# Recognition of TsaE by a helical minibinder

TsaE is a bacterial protein involved in making threonylcarbamoyladenosine, a modified nucleoside of tRNA.

Target sequence: MKRKLPTWRYIYGRNNGSGCYDERELVISKKIITTSSIETKDFAKKLAKKTPVGTIVALIGDLGSGKTTFAQGFAEGLDIFETVVSPTFKLVSEYDGGKFKLIHVDTYRLDTIEEFLNICGEDIIRTPGAIILIEWADKIIDILPPDTVQINFQRISKIADERELTIKALSE

The site combined a hydrophobic patch, a rim of mostly acidic residues and an aromatic stretch near the N-terminus. The binder had 80 residues in three helices.

Starting binder sequence: GFLAGFRRFFRVLARLLGRNVDEESREAYREAMRRLWAAWREIRRTRDPEERRELEEEFEEELEELARRFEEDLRRLERQ

Computed backbone of the complex, before any changes:
């Protein structure tokens, strides 16, 4: 049986017209509009029920854009009944939902990828038996796995309670 | 072993991606990171312990070579 070997030889090479980026992976992009915090929580709850263990969910958006509301609904979807708050100062919180752990990370106070490495972030995002939820993930998106579920939050400026969520995930 | 090699190479690439580099270099580092995660995923999907160990050994050798090469890039950037 022929072993699969990494094709690392191309990492430093110029793209010689082959289009060698992993652009051929299917990426699903969806836009959802929610009109209240209740709707945002309900969406997050439904998404959590479909999220397999080992998945990283990256939340990107400005202050007040709905990331923490989403995190609360997501935790409810994993049968976590504790109050979930963004761990802005302690950086990492862990919740036990019985079947899965939820590891909630807030990188707001981290300015650089080096600071993420200093808290052993690479071990945190590989935690066995966990779903990893990262607020403010834009600073570290380039080092996360390509199958990370990315959710961008934006306020709709004319209506204070409306949020636009853009969800990007690999197909399947 | 493979886990140590993964951690070493991951940290080198992450540091390179955290630096101010030209677009071509940044995309090369992104591609290397994608392939590192693909290797991780492949090993995790390999259920047979003997096949997994063999695959880990193959990746470990390549990871050590790539980490050494990319560490040189990082050293150059740190001297600027």
């Amino acid at each position: 049986m022929k072993r699969k070997l990494p094709t690392w030889r191309y990492i430093y090479g110029r793209n010689n017209g082959s289009g060698c980026y992993d652009e051929r992976e299917l990426v699903i992009s969806k836009k959802i509009i929610t009109t209240s915090s209740i709707e945002t929580k309900d969406f997050a709850k439904k998404l959590a029920k479909k999220t397999p263990v080992g998945t990283i969910v990256a939340l990107i958006g400005d202050l007040g854009s709905g990331k923490t509301t989403f995190a609360q609904g997501f935790a409810e979807g994993l049968d976590i009944f504790e109050t979930v708050v963004s761990p802005t100062f302690k950086l990492v919180s862990e919740y036990d939902g019985g079947k899965f752990k939820l590891i909630h990370v807030d990188t707001y106070r981290l300015d650089t990828i080096e600071e993420f490495l200093n808290i052993c972030g690479e071990d945190i995002i590989r935690t066995p038996g966990a779903i990893i939820l990262i607020e403010w993930a834009d600073k570290i998106i380039d080092i996360l796995p390509p199958d990370t579920v990315q959710i961008n939050f934006q306020r709709i400026s004319k209506i204070a309670d409306e949020r636009e969520l853009t969800i990007k995930a690999l197909s399947e | 072993g493979f886990l140590a090699g993964f951690r070493r190479f991951f940290r080198v690439l992450a540091r390179l991606l955290g630096r101010n580099v030209d677009e071509e270099s940044r995309e090369a580092y992104r591609e290397a990171m994608r392939r590192l995660w693909a290797a991780w995923r492949e090993i995790r999907r390999t259920r047979d312990p003997e096949e997994r160990r063999e695959l880990e050994e193959e990746f470990e050798e390549e990871l050590e070579e790539l980490a050494r090469r990319f560490e040189e890039d990082l050293r150059r950037l740190e001297r600027q």

Initially, binder helix 1 lay against target L117, E122 and R126, helix 2 reached the region around target I143, and helix 3 met target W8 and Y12. All structures and outcomes described here were predicted by computation, and none was measured. Each mutant was made from the best design so far, called the baseline.

## 1. L3D

L3D was predicted to strengthen binding. The leucine, near the start of helix 1, had only grazed target R126, whereas the aspartate formed a salt bridge with it. Charge pairing probably explained the gain, although the binder also shifted, bringing its F59 onto target W8 and taking its F70 off target Y12. This mutant became the baseline.

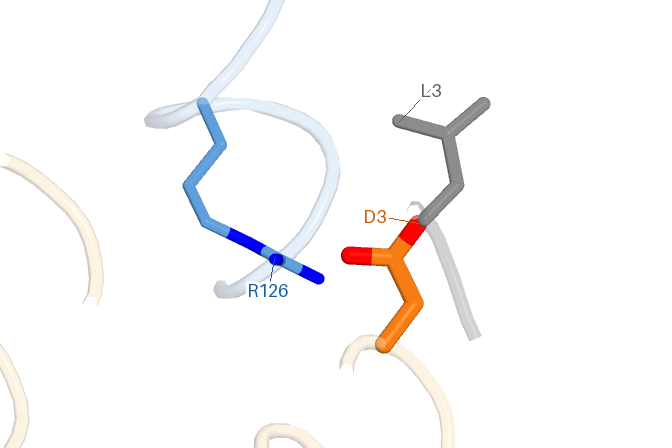
L3D beside target R126, with the old side chain in gray, the new one in orange and the target in blue. Only one of the repeated predictions is pictured each time, with dashes for its possible hydrogen bonds; a bond that most other predictions lack is treated as absent in the text.

## 2. R11N/L55F/L63V

R11N/L55F/L63V scored below the baseline and was dropped. In helix 1, R11 had formed a salt bridge with target E122 and a hydrogen bond to the backbone of target L117. The shorter, neutral asparagine lost both, though it still touched L117 and hydrogen-bonded to E122. In helix 3, F55 gained packing against target R3 and L5, while V63 lost a marginal contact with target W8. The missing charge pair may have mattered, but its effect was not isolated.

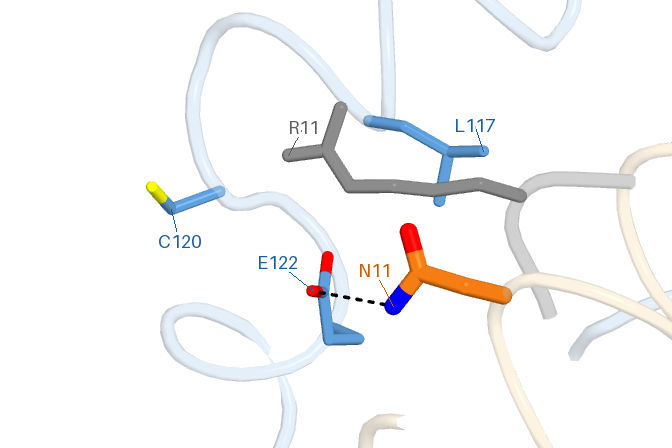
R11N with target L117, C120 and E122.

## 3. G18S/A38G/W40Y

G18S/A38G/W40Y outperformed the baseline in silico. S18 in helix 1 rested against target I113, which the glycine had scarcely reached. In helix 2, G38 gave up a faint contact with target Y21, and Y40 lay against target R126 as the tryptophan had. Binder A14 moved from target L117 to I113. Closer packing around I113 may have helped, but no single mutation could be credited. All three were carried forward.

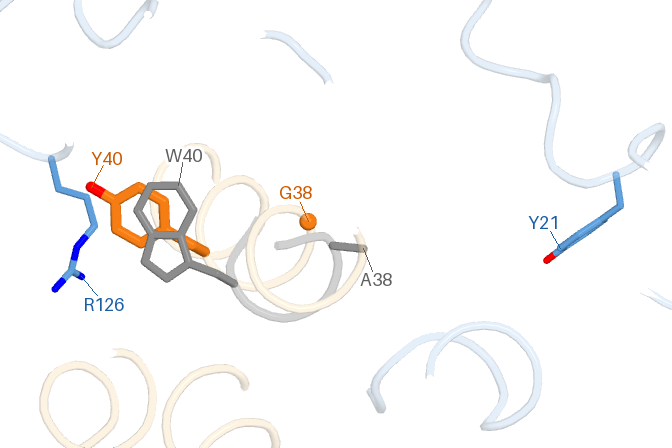
W40Y and A38G with target Y21 and R126.

## 4. E42Y

E42Y left predicted binding essentially unchanged. Neither side chain at this helix 2 position made a lasting contact with TsaE, which probably explained the indifference. A shift brought binder L63 onto target W8 without evident benefit, and the baseline was kept.

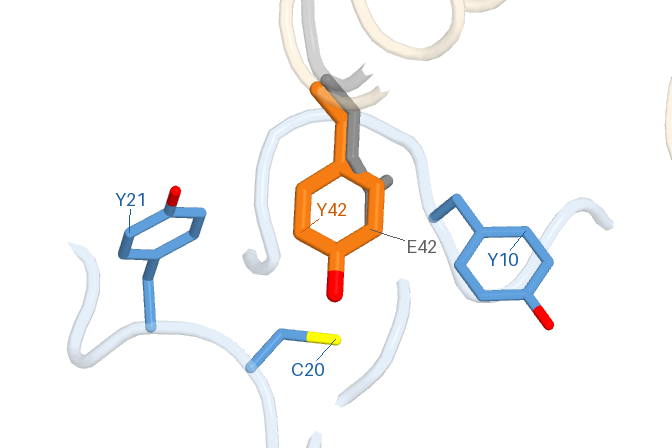
E42Y with target Y10, C20 and Y21, the old binder superimposed on the new pose.

## 5. L16G/T46V/L66Y

L16G/T46V/L66Y was computed to be unfavorable and was set aside. L66 in helix 3 had packed against target W8 and Y12, and the tyrosine kept only W8. Binder positions 16, in helix 1, and 46, in a loop, had no stable target contact before or after. Elsewhere, binder R15 and R30 lost their packing against target E114 and D142, respectively. Glycine tends to destabilize helices, so L16G could have acted indirectly.

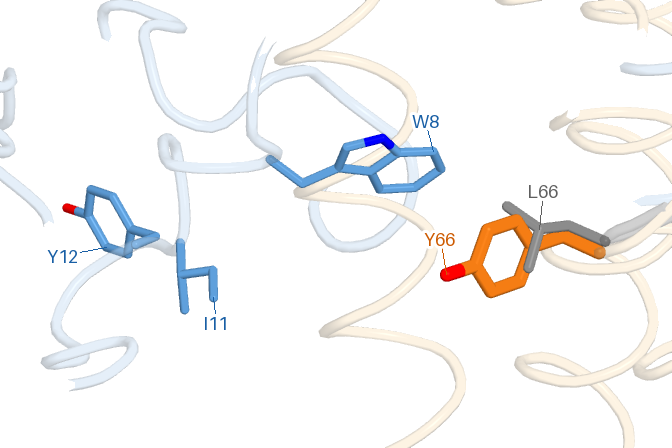
L66Y with target W8, I11 and Y12.

## 6. A4R/E31R/L66Y

A4R/E31R/L66Y scored about level with the baseline, which stayed in place. R4 in helix 1 remained clear of the target, and position 31 in helix 2 traded a glancing contact with target I11 for one with E23. This time Y66 held neither of the leucine's aromatic partners, suggesting that this packing was dispensable here.

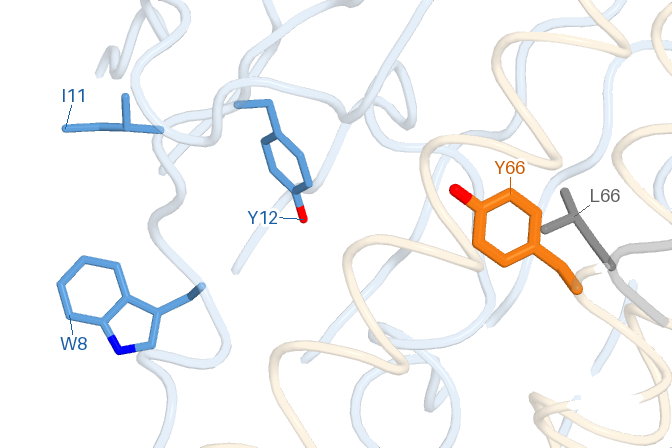
L66Y alongside target W8, I11 and Y12.

## 7. L66Y

L66Y alone was computed to be neutral and was not adopted. The tyrosine lay against target P6 and W8 instead of W8 and Y12, and binder L63 also reached W8. The decline in mutant 5 therefore probably arose from L16G, T46V or the combination.

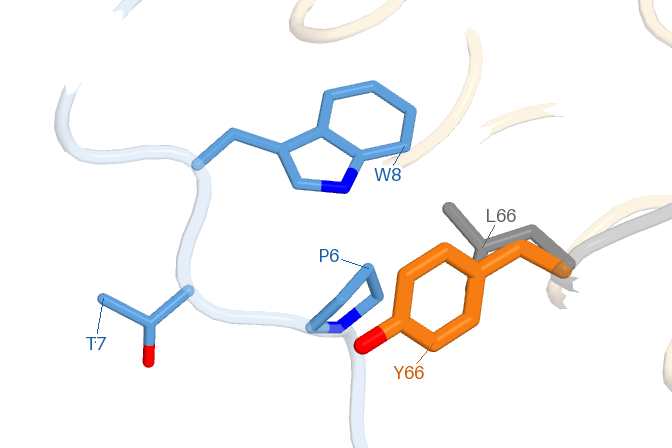
L66Y with target P6, T7 and W8, the old binder superimposed on the new pose.

## 8. F10L/F59W/R69H

F10L/F59W/R69H was predicted to weaken binding and was discarded. F10 in helix 1 had nestled among target F116, L117, E122 and I143, but the smaller leucine reached only E122. In helix 3, position 59 moved from target L5 to Y10 and I11, and H69 lost the arginine's hydrogen bond and packing with target Y12. Binder A14 and R15 also lost packing. Poorer filling of the hydrophobic patch was a plausible cause, though inseparable from the helix 3 changes.

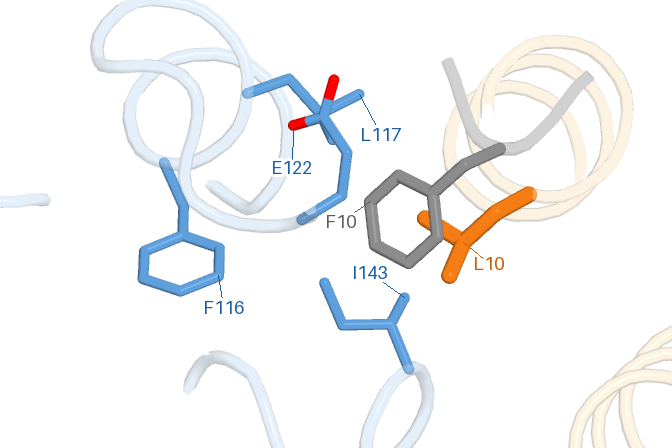
F10L with target F116, L117, E122 and I143.

## 9. R11K/R35M/E54Y

R11K/R35M/E54Y underperformed in silico, so the baseline stood. K11 preserved the salt bridge to target E122, but lost the packing against it and the hydrogen bond to the target L117 backbone. In helix 2, R35 had lain against target W8 and I11, whereas methionine met L5. Y54 in helix 3 lost a slight contact with target K2. The contacts did not reveal which loss mattered.

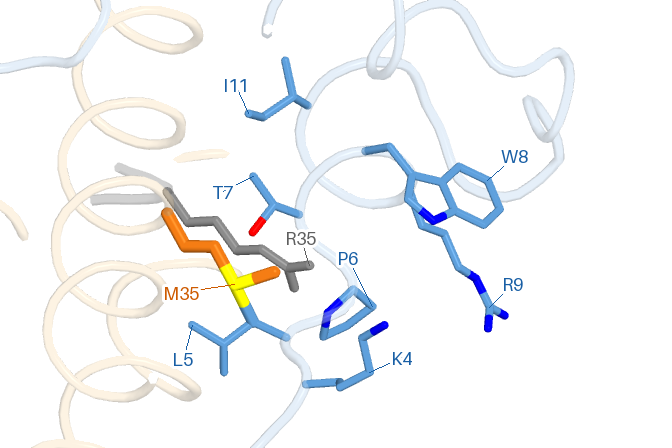
R35M with target residues including L5, W8 and I11.

## 10. R15K/R35E/W37V

R15K/R35E/W37V scored far below the baseline and was rejected. The binder could not be placed reliably, so only the old contacts offered clues. W37 in helix 2 had spanned target I125, R126, L144, P145 and P146 while hydrogen-bonding to the I143 backbone, and a valine side chain could supply neither that surface nor that bond. However, binder R15 had formed a salt bridge with target E114, and binder R35 had covered target W8 and I11, so any of the mutations could have contributed.

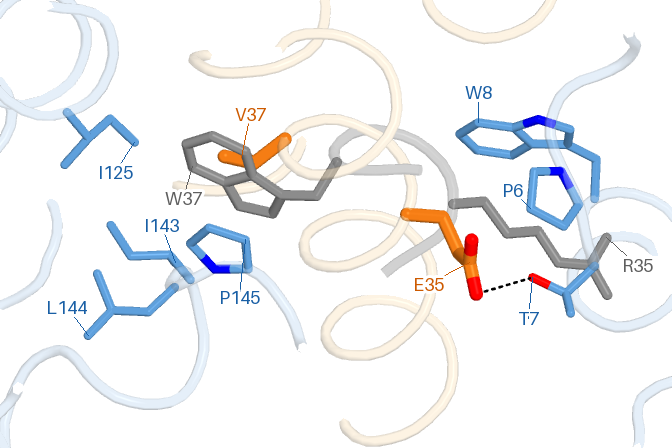
W37V and R35E with target residues including W8, I125, I143, L144 and P145.

## 11. E58D

E58D made no appreciable difference to predicted binding and was not retained. The helix 3 glutamate had brushed target R3 and K4, and the shorter aspartate brushed M1. Such fleeting contacts with the end of the target chain probably contributed little.

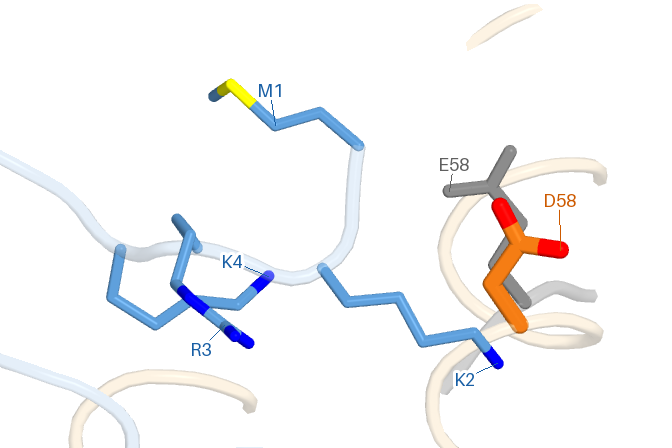
E58D with target M1, K2, R3 and K4.

## 12. W37F/E51N/E58D

W37F/E51N/E58D was predicted to diminish binding sharply and was abandoned. No trustworthy bound arrangement emerged. E58D alone had been neutral, and E51 in helix 3 had no persistent target contact, so suspicion fell on W37F. Phenylalanine, though aromatic, lacked the breadth of the indole and its NH donor for the target I143 backbone. This reading agreed with mutant 10, although position 37 was never changed alone.

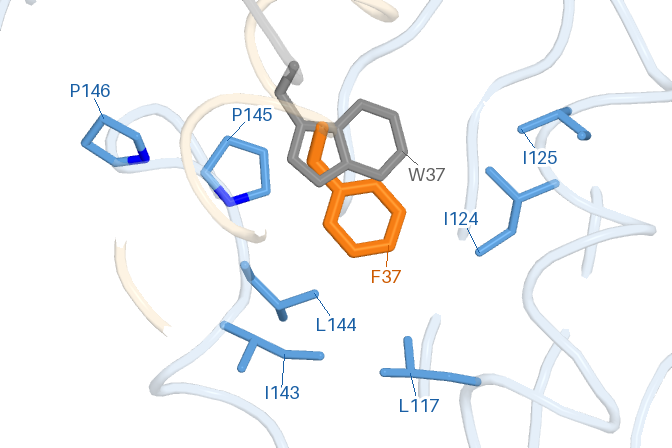
W37F with target residues including I125, I143, L144, P145 and P146.

## 13. D3E/R7N/E42N

The computed effect of D3E/R7N/E42N was unfavorable, and the baseline remained. Binder E3 kept the salt bridge with target R126, and N42 stayed off the target. In helix 1, N7 replaced the arginine's salt bridge to target D123 with hydrogen bonds to D123 and R126. This removed a positive charge near R126, but binder F10 and A14 slipped off target F116 and I113, respectively. The losses together may have outweighed the relief from repulsion.

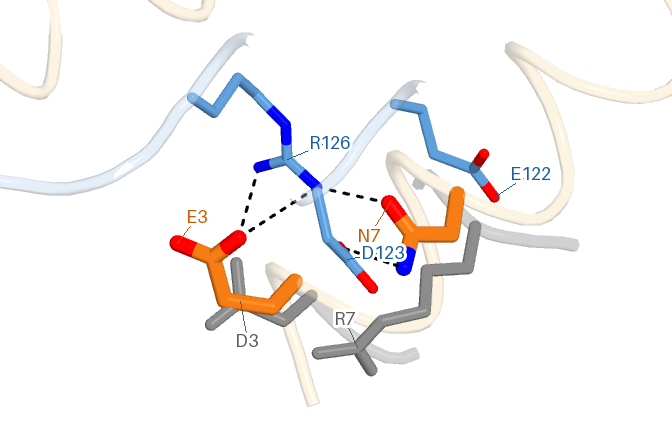
R7N and D3E with target E122, D123 and R126.

## 14. R11K/R35E/Y40E

R11K/R35E/Y40E roughly matched the baseline in silico and did not replace it. K11 again kept the salt bridge to target E122 without the backbone hydrogen bond, and E35 held target W8 but not I11. E40 still lay against target R126 and added a salt bridge, while binder R7 no longer crowded that arginine. Gains around R126 may have offset the losses. Evidently, R11K and R35E could be tolerated in this combination.

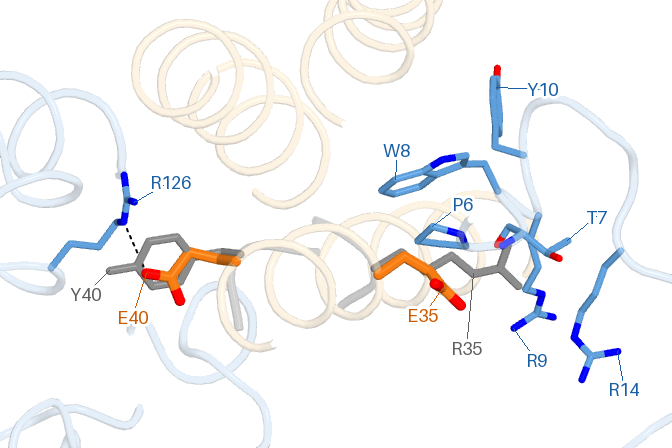
R35E and Y40E with target residues including W8 and R126.

## 15. F6E/E42Q/F59N

F6E/E42Q/F59N scored below the baseline and was not kept. F6 in helix 1 had rested against target R126. The glutamate, despite its complementary charge, found no stable partner, and the salt bridge from binder D3 to R126 also disappeared. N59 lost the packing against target L5, and Q42 remained out of contact. New interactions, including a salt bridge from binder R7 to target E122, apparently did not compensate. Removing either aromatic ring could have been responsible.

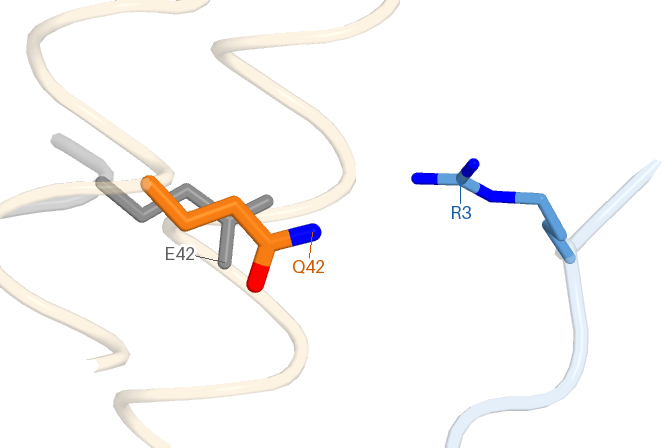
E42Q with target R3.

## The resulting design

The best design overall was mutant 3, which carried L3D/G18S/A38G/W40Y. It scored above the starting binder, and its interface was predicted with confidence.

Final binder sequence: GFDAGFRRFFRVLARLLSRNVDEESREAYREAMRRLWGAYREIRRTRDPEERRELEEEFEEELEELARRFEEDLRRLERQ

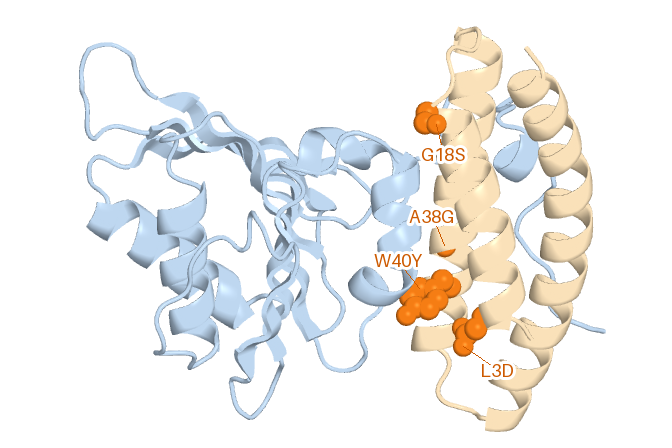
The final complex, with TsaE in pale blue, the binder in pale orange and side chains that differ from the start as orange spheres.

## What TsaE wanted from a binder

The predictions favored large aromatic side chains at the hydrophobic patch: tryptophan at binder position 37, for broad packing and a hydrogen bond to the target I143 backbone, and phenylalanine at position 10. Both preferences were inferred from combined mutations.

Around that core, the favored design matched the target's charges. Binder R7, R11, R15, R30 and R41 paired with target D123, E122, E114, D142 and D147, respectively. Target R126 was met by aromatic rings at binder positions 6 and 40 and by an acid at position 3, the only gain traced to a single mutation. Binder positions 42, 58 and 66 tolerated the single substitutions tried.

The predictions argued most strongly against shrinking binder W37. More tentatively, they disfavored removing the binder's rings at positions 6 and 10, neutralizing its R7 or R11, and placing glycine at position 16 in helix 1.